# Reading a minibinder against CobQ, change by change

The starting design is a minibinder of 64 residues that lays its long first helix across the cobalamin biosynthesis protein CobQ from Oscillospiraceae.

The target, possibly a single domain of CobQ: MEYVRKVTLITGDYGCGKTNLAVNLALFLAEKGKVSLVDIDSVNPYFRAADFAEMLAEKGVDVVFPQFANTNLDIPAFNFDLEAIVSKSDFTIIDAGGSEAGAYPAGRFESFFRALGSDFSALYVFNMYRLCGRSAEQVCETLRDVENACRVKCTALVNNSNLGAETTPETVRNSADFTDEASRISGLPIAFTSVCENEEQKDGFFPVKRLVKLPWEDFSEE

The starting binder: GRLRRMIIKHLYIMSQIMFFYLLQKYGGDVDKALKILKKSEMFKEYVEESGKNPEEVLKKFLSQ

Predicted structure:
Amino acid sequence: MEYVRKVTLITGDYGCGKTNLAVNLALFLAEKGKVSLVDIDSVNPYFRAADFAEMLAEKGVDVVFPQFANTNLDIPAFNFDLEAIVSKSDFTIIDAGGSEAGAYPAGRFESFFRALGSDFSALYVFNMYRLCGRSAEQVCETLRDVENACRVKCTALVNNSNLGAETTPETVRNSADFTDEASRISGLPIAFTSVCENEEQKDGFFPVKRLVKLPWEDFSEE
Amino acid sequence: GRLRRMIIKHLYIMSQIMFFYLLQKYGGDVDKALKILKKSEMFKEYVEESGKNPEEVLKKFLSQ
């Protein structure tokens, strides 16, 4: 967990599943200290951390759902004090929306993130099984767009390649070549690969539960 | 504005990802995948914000 710092900004590619990762990471860190999970995803109203806020609070995670004030501005204003949230927490996870659009609101905090130095990291999450024809190079182009939008450089990649309920150990193994290519193109290290919670614990693996579903999964048994 | 263009691009790509996921899930049943996609809030928002003709967008998805 080298790239999970006191303040961790989670960004990602289109369809990457970063909110489920953010929730799982918050639960992991809650065993180690006080955790705040700040959801600034303005482009994805379908995944409500509010649906999980009570469960997360019971496990020691304080979920913050800021509303944007004065949306007439080029840079959204937030109705909360991020510095205060960080100072009262042992760990703060900031879940930005995926893509350039999702990362844009985080740019307001550039000066604060810069002042944190080594206490700050920005993770870029991807899922190779949700590329819809995009290459590793195009995924890394989105990474650079994300960096420009949020005004910070990503620190490391997170391989969140999965097929949801269909995920197997082979699913994860088959994502290794794509992940290595994305690391080579971006110049960024791989922080970890997410795996099913029943998987053998290995260096570089992070076990996740499927807690947050994608919008289209709401139609799955209709 | 710049943010609006980013949001429109985001909605398009996410709608495309949803379409292909549904197509795979339902064994290549295009009509079922399209029916579900057209009802989704995400695709409706894309059409509203982009001003695009929904049938032209769907044709674009099908040509890929």

One end of that helix meets the target's Glu100, Ala101 and Tyr104. Its middle lies against the target's Tyr14, and its far end reaches Cys132, Trp216 and Phe219. The binder's second helix also touches the target's Phe219, while its third rests on Tyr46.

Every structure and binding effect here is inferred by computation, not observed in an experiment. Each mutant changes the binder and is compared with the parent, the best design up to that point.

## 1. What are Met14 to Tyr and Met18 to Lys likely to do to binding?

Likely diminish it sharply, so the parent stays. Met14 lies against the target's Tyr14, Gly15 and Trp216, and Met18 against Trp216 and Phe219. The mutant finds no reliable placement. A rigid ring and a charge may fit poorly where flexible, greasy chains sat, but either change could be responsible.

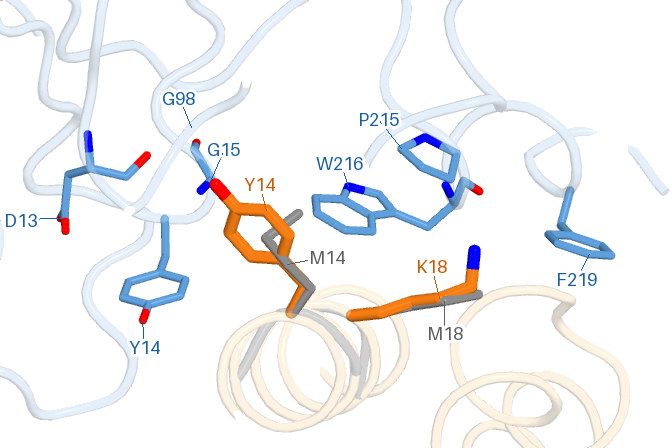
Met14 to Tyr and Met18 to Lys, overlaid on the parent's pose near target Tyr14, Trp216 and Phe219, with old side chains gray, new ones orange and target residues blue. Throughout, dashed lines are the polar contacts of just the one model drawn; some don't hold up in repeat predictions, and the text doesn't count them.

## 2. Is Arg2 to Lys an upgrade?

More of a sidegrade in the prediction, and it is not kept. Arg2 forms a salt bridge with the target's Glu100, while lysine finds no lasting partner. That bridge seems dispensable, though small contact shifts elsewhere may compensate.

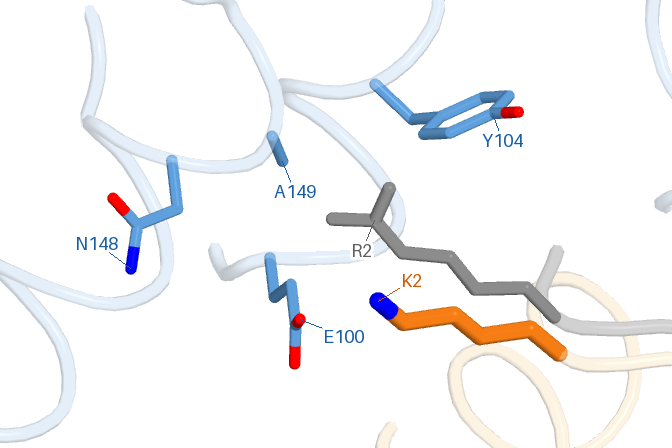
Arg2 to Lys beside target Glu100 and Tyr104.

## 3. Are Leu34 to Phe and Lys35 to Arg a gain, a loss or neutral?

A predicted gain, and this mutant becomes the parent. Neither second-helix position holds a steady target contact before or after. The binder's Ile17 newly touches the target's Cys132, but the contacts do not really explain the improvement or say which change matters.

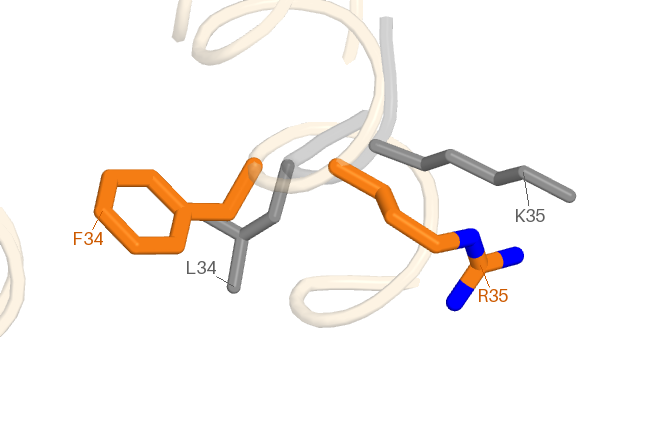
Leu34 to Phe and Lys35 to Arg, with no target residue close enough to draw.

## 4. What would you expect from Glu41 to Pro?

Expect roughly unchanged binding, so Glu41 stays. Both residues rest against the target's Tyr46. Proline is often comfortable near the start of a helix, as here in the third, and the contact apparently needs no negative charge.

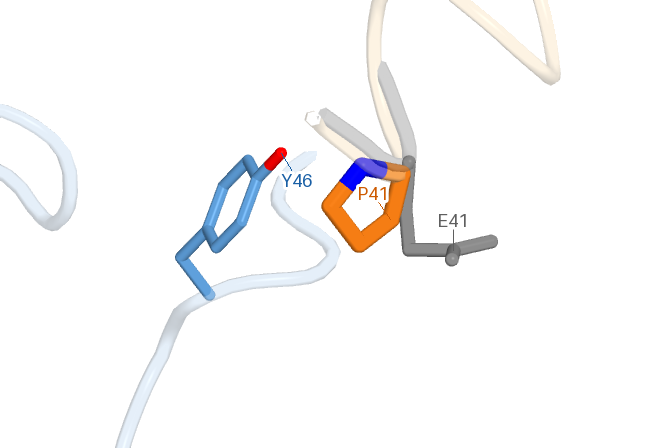
Glu41 to Pro beside target Tyr46.

## 5. What happens to binding with Arg2 to Gln and Met6 to Phe?

Predicted binding decreases, and both are dropped. Gln2 leans on the target's Tyr104 instead of pairing with Glu100, which the binder's Lys9 takes over. Phe6 keeps methionine's partners, the target's Glu100, Ala101 and Tyr104. Since losing Arg2's bridge was tolerated earlier, the bulky ring is a plausible but unproven cause.

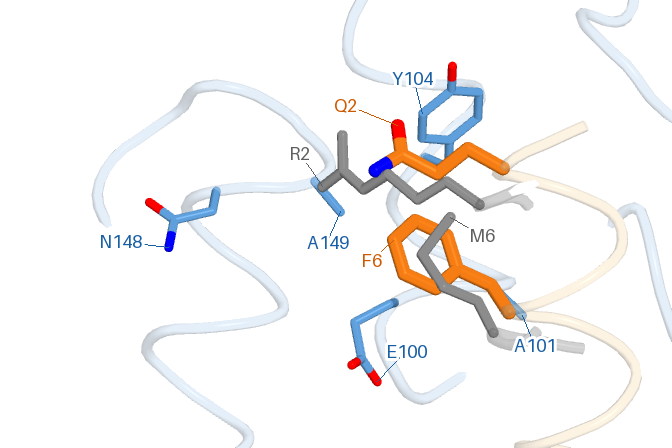
Arg2 to Gln and Met6 to Phe near target Glu100, Ala101 and Tyr104.

## 6. What is Tyr21 to Phe likely to do to binding?

Likely weaken it greatly, so tyrosine stays. In this parent, Tyr21 hydrogen-bonds to the backbone of the target's Trp216 and touches both Trp216 and Glu217. Phenylalanine keeps only the packing against Trp216. The two differ by a single hydroxyl, which suggests that this polar tip helps anchor the helix.

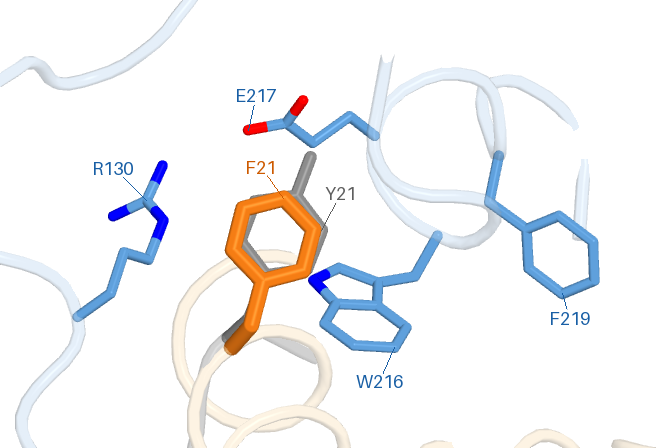
Tyr21 to Phe near target Trp216, Glu217 and Phe219.

## 7. Are Leu3 to Tyr and Met42 to Tyr an upgrade?

Yes, a predicted upgrade, and both carry forward. Position 3 keeps the target's Tyr104 and trades Leu73 for Ile75. Position 42 moves from the target's Trp216 to Pro45, Tyr46 and Pro215, while the neighboring Glu41 gains a backbone hydrogen bond to Tyr46. Aromatic rings often sit well against prolines and other rings, which may explain the gain, though the credit cannot be divided.

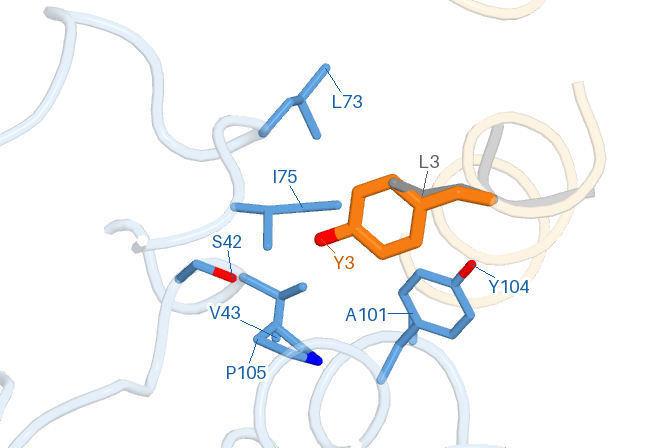
Leu3 to Tyr near target Leu73, Ile75 and Tyr104.

## 8. Are Met14 to Phe and Ser40 to Trp a gain, a loss or neutral?

A large predicted loss, and neither is kept. Met14 sits against the target's Tyr14 and Gly15, and Ser40, in a loop, touches its Phe219. With both enlarged, the model cannot place the binder confidently. Crowding at either site could be the reason.

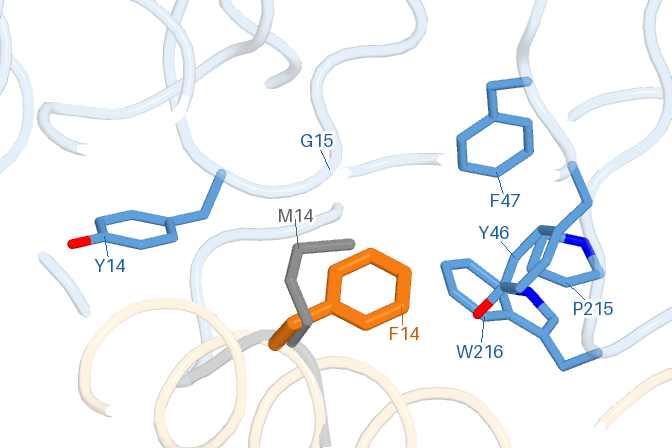
Met14 to Phe near target Tyr14, Gly15 and Trp216.

## 9. What would you expect from Glu41 to Asn and Tyr42 to Lys?

Expect weaker binding, so the parent stands. Asn41 only grazes the target's Tyr46, losing glutamate's contact with Pro45 and the backbone hydrogen bond. Lys42 hydrogen-bonds to the target's Asn44 and Val43 backbone but gives up tyrosine's packing on Pro45, Tyr46 and Pro215. The new polar contacts apparently do not repay what is lost.

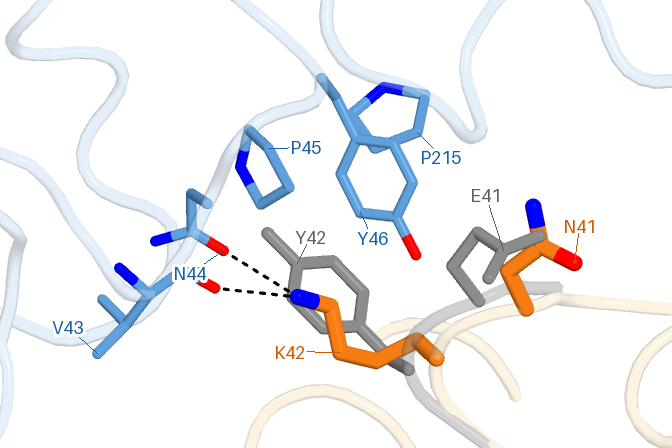
Glu41 to Asn and Tyr42 to Lys near target Asn44, Pro45 and Tyr46.

## 10. What happens to binding with Arg35 to Asn?

Predicted binding stays put, and Arg35 remains. In the current parent, arginine forms a salt bridge with the target's Glu221, which the shorter, neutral asparagine loses. Charge pairs exposed to water often contribute little, and that may be the case here.

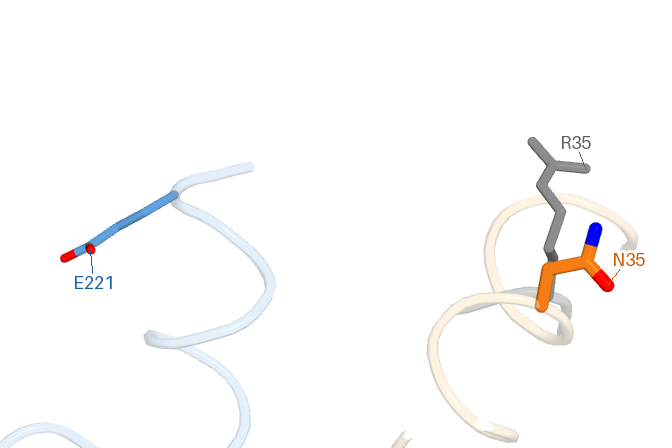
Arg35 to Asn beside target Glu221.

## 11. What are His10 to Ile and Tyr21 to Leu likely to do to binding?

Likely diminish it severely, and both are discarded. His10 nestles among the target's Tyr14, Val43 and Ala101, hydrogen-bonding to Ser99 and the Gly98 backbone. Tyr21 lies against its Trp216. The mutant has no dependable pose. Isoleucine cannot make histidine's side-chain hydrogen bonds, but changing Tyr21 alone was already costly, so His10's share is uncertain.

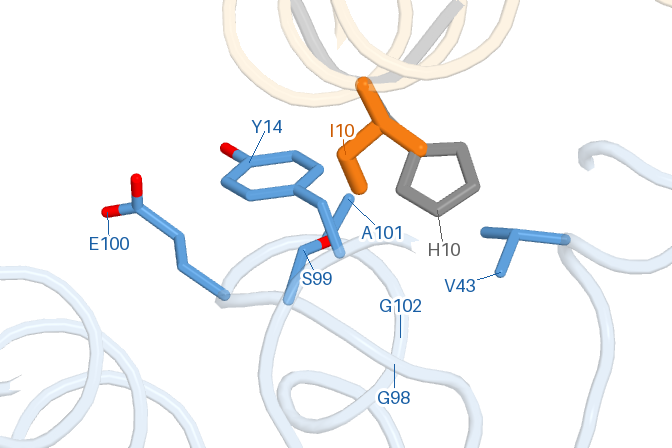
His10 to Ile, overlaid on the parent's pose near target Tyr14, Val43, Gly98 and Ser99.

## 12. Are Lys9 to Arg and Met14 to Tyr an upgrade?

No, a predicted downgrade, and the parent stays. Position 9 only brushes the target either way. The new tyrosine keeps methionine's contacts with the target's Tyr14 and Gly15, adds Trp216 and hydrogen-bonds to the Gly15 backbone. However, the binder's His10 loses touch with the target's Tyr14, so the ring may be disturbing its neighbors. A pose survives this time, hinting that Lys18 contributed to the first mutant's trouble, although the parents differ.

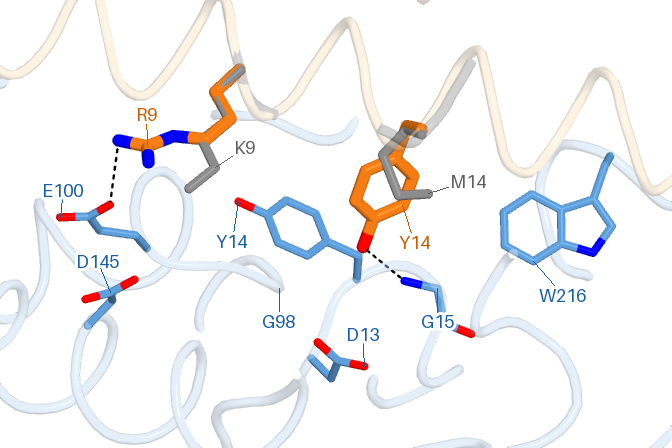
Lys9 to Arg and Met14 to Tyr near target Tyr14, Gly15 and Trp216.

## 13. Is Ile13 to Gln a gain, a loss or neutral?

Neutral in the model, so Ile13 stays. Both side chains lie against the target's Tyr14. Glutamine's methylene groups can probably supply enough of the same surface, making a polar tip acceptable here.

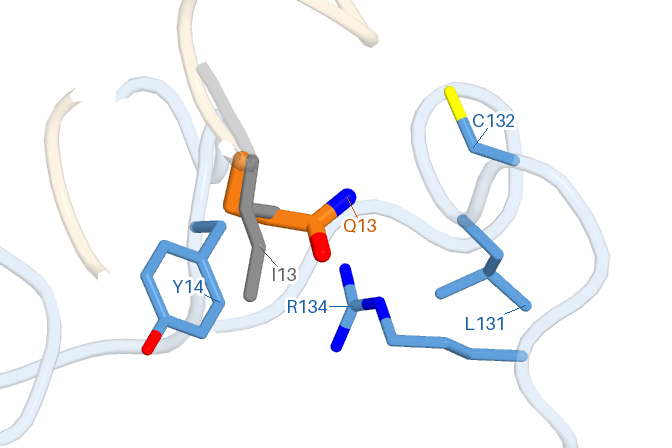
Ile13 to Gln near target Tyr14, Cys132 and Arg134.

## 14. What would you expect from Glu41 to Pro, now beside Tyr42?

Expect about the same binding, and the change is not adopted. Proline keeps the target's Pro45 and Tyr46 and adds Phe219, but the backbone hydrogen bond to Tyr46 disappears. Extra packing may offset that loss.

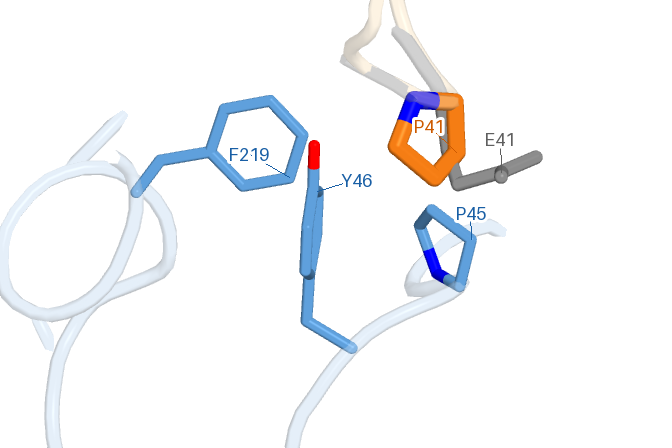
Glu41 to Pro near target Pro45, Tyr46 and Phe219.

## 15. What happens to binding with Met18 to Leu and Lys32 to Arg?

Predicted binding holds level, and neither carries forward. Leu18 covers the target's Trp216 and Phe219 as methionine does, consistent with this spot accepting a similarly sized hydrophobic chain. Arg32 adds a salt bridge to lysine's contact with the target's Glu221, with no evident net benefit.

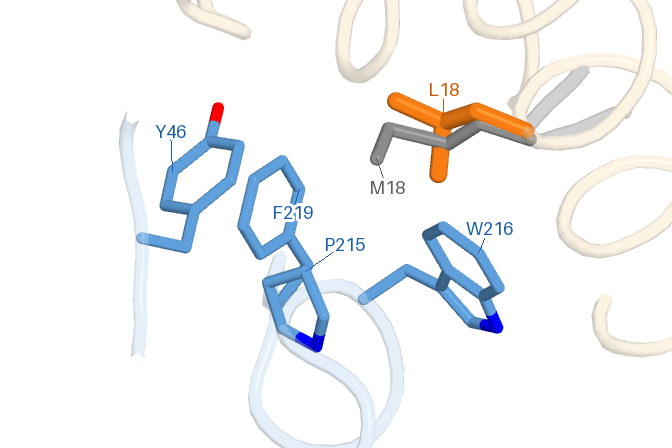
Met18 to Leu near target Trp216 and Phe219.

## 16. What is Ile17 to Gln likely to do to binding?

Likely diminish it, so isoleucine stays. Ile17 fits against the target's Tyr14, Arg130 and Trp216. Glutamine hydrogen-bonds to the backbones of Tyr14 and Arg130 and touches Cys132, but loses Trp216. Unlike position 13, this site seems to need a hydrophobe, perhaps because the new bonds barely repay pulling an amide out of water.

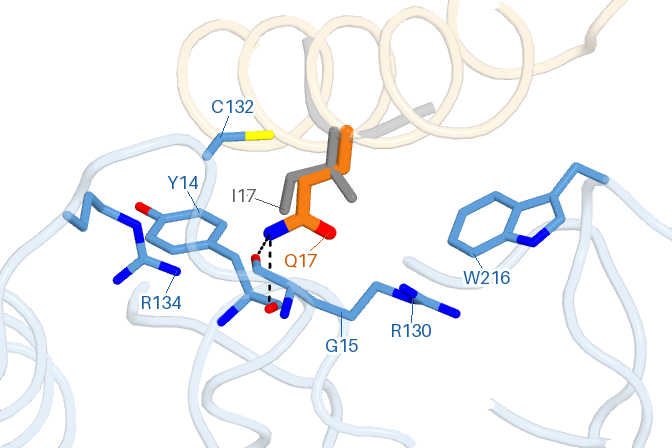
Ile17 to Gln near target Tyr14, Arg130, Cys132 and Trp216.

## 17. Are Ile36 to Leu and Tyr42 to Arg an upgrade?

No, the prediction is a downgrade, and both are dropped. Leu36 keeps the target's Phe219 but loses Glu221. Arg42 retains the target's Pro45 and Tyr46 and hydrogen-bonds to the Val43 backbone, yet misses Pro215. Lys42 also lost Pro215, suggesting that the ring fits better, though neither change was tested alone.

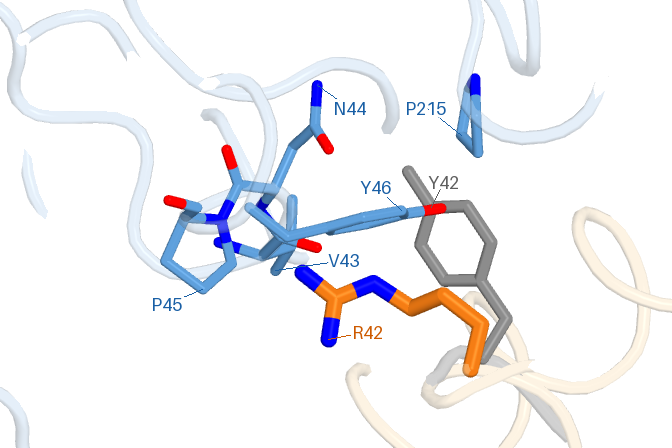
Tyr42 to Arg near target Val43, Pro45, Tyr46 and Pro215.

## 18. Is Met6 to Ala a gain, a loss or neutral?

A predicted gain, and the change is kept. Alanine still touches the target's Glu100 and Ala101 but gives up Tyr104, and the binder's Ile17 picks up Cys132. A small, helix-friendly residue may let the helix settle more comfortably, which would also fit the weaker prediction for the mutant carrying Phe6.

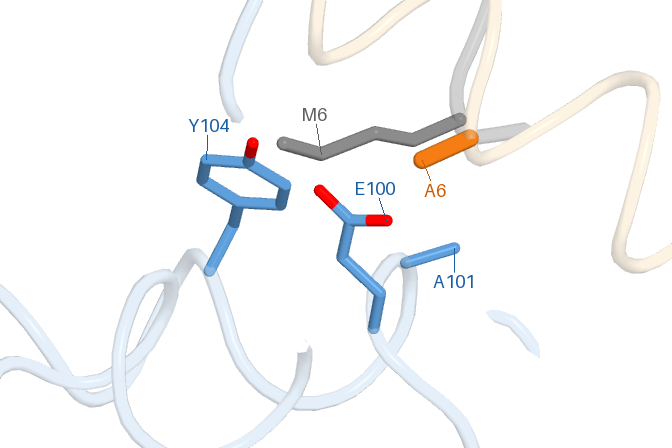
Met6 to Ala near target Glu100, Ala101 and Tyr104.

## What the predictions favor against CobQ

The best design carries Leu3 to Tyr, Met6 to Ala, Leu34 to Phe, Lys35 to Arg and Met42 to Tyr. It is predicted to bind far better than the start, with a confidently modelled interface.

Its sequence: GRYRRAIIKHLYIMSQIMFFYLLQKYGGDVDKAFRILKKSEYFKEYVEESGKNPEEVLKKFLSQ

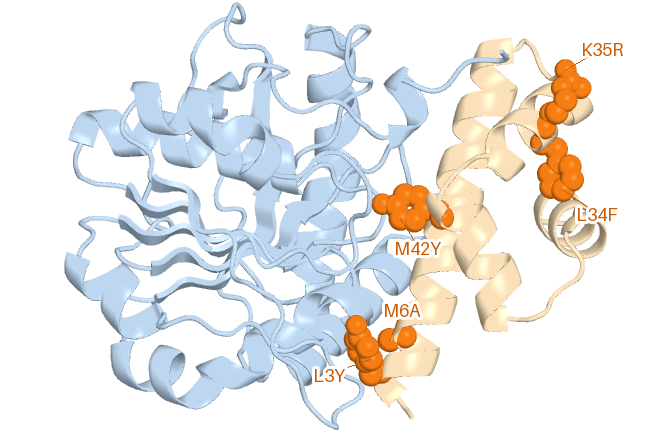
The final complex, with the target pale blue, the binder pale orange and side chains that differ from the start as orange spheres.

The predictions favor a first helix with hydrophobic side chains of moderate size facing the target's Tyr14 and Trp216: Met14, Ile17, and methionine or leucine at 18. They favor keeping Tyr21, whose hydroxyl appears important even though its hydrogen bond is not seen in every model. His10 is worth retaining for its bond to the target's Ser99, though it was never changed alone.

Position 6 does best small, opposite the target's Glu100 and Ala101. Tyrosines at 3 and 42 help as a pair, the first reaching the target's Ile75 and Tyr104, the second its Pro45, Tyr46 and Pro215. Phe34 and Arg35 also help as a pair, for unclear reasons. Positions 13 and 41 allow some variety, and the salt bridges from positions 2 and 35 look optional.

The models argue against glutamine at 17 and phenylalanine at 21. On evidence from paired changes, they also discourage rings at 6 and 14, tryptophan at 40 and positive charges at 18 and 42. Above all, they warn against giving up well-fitted packing for extra hydrogen bonds.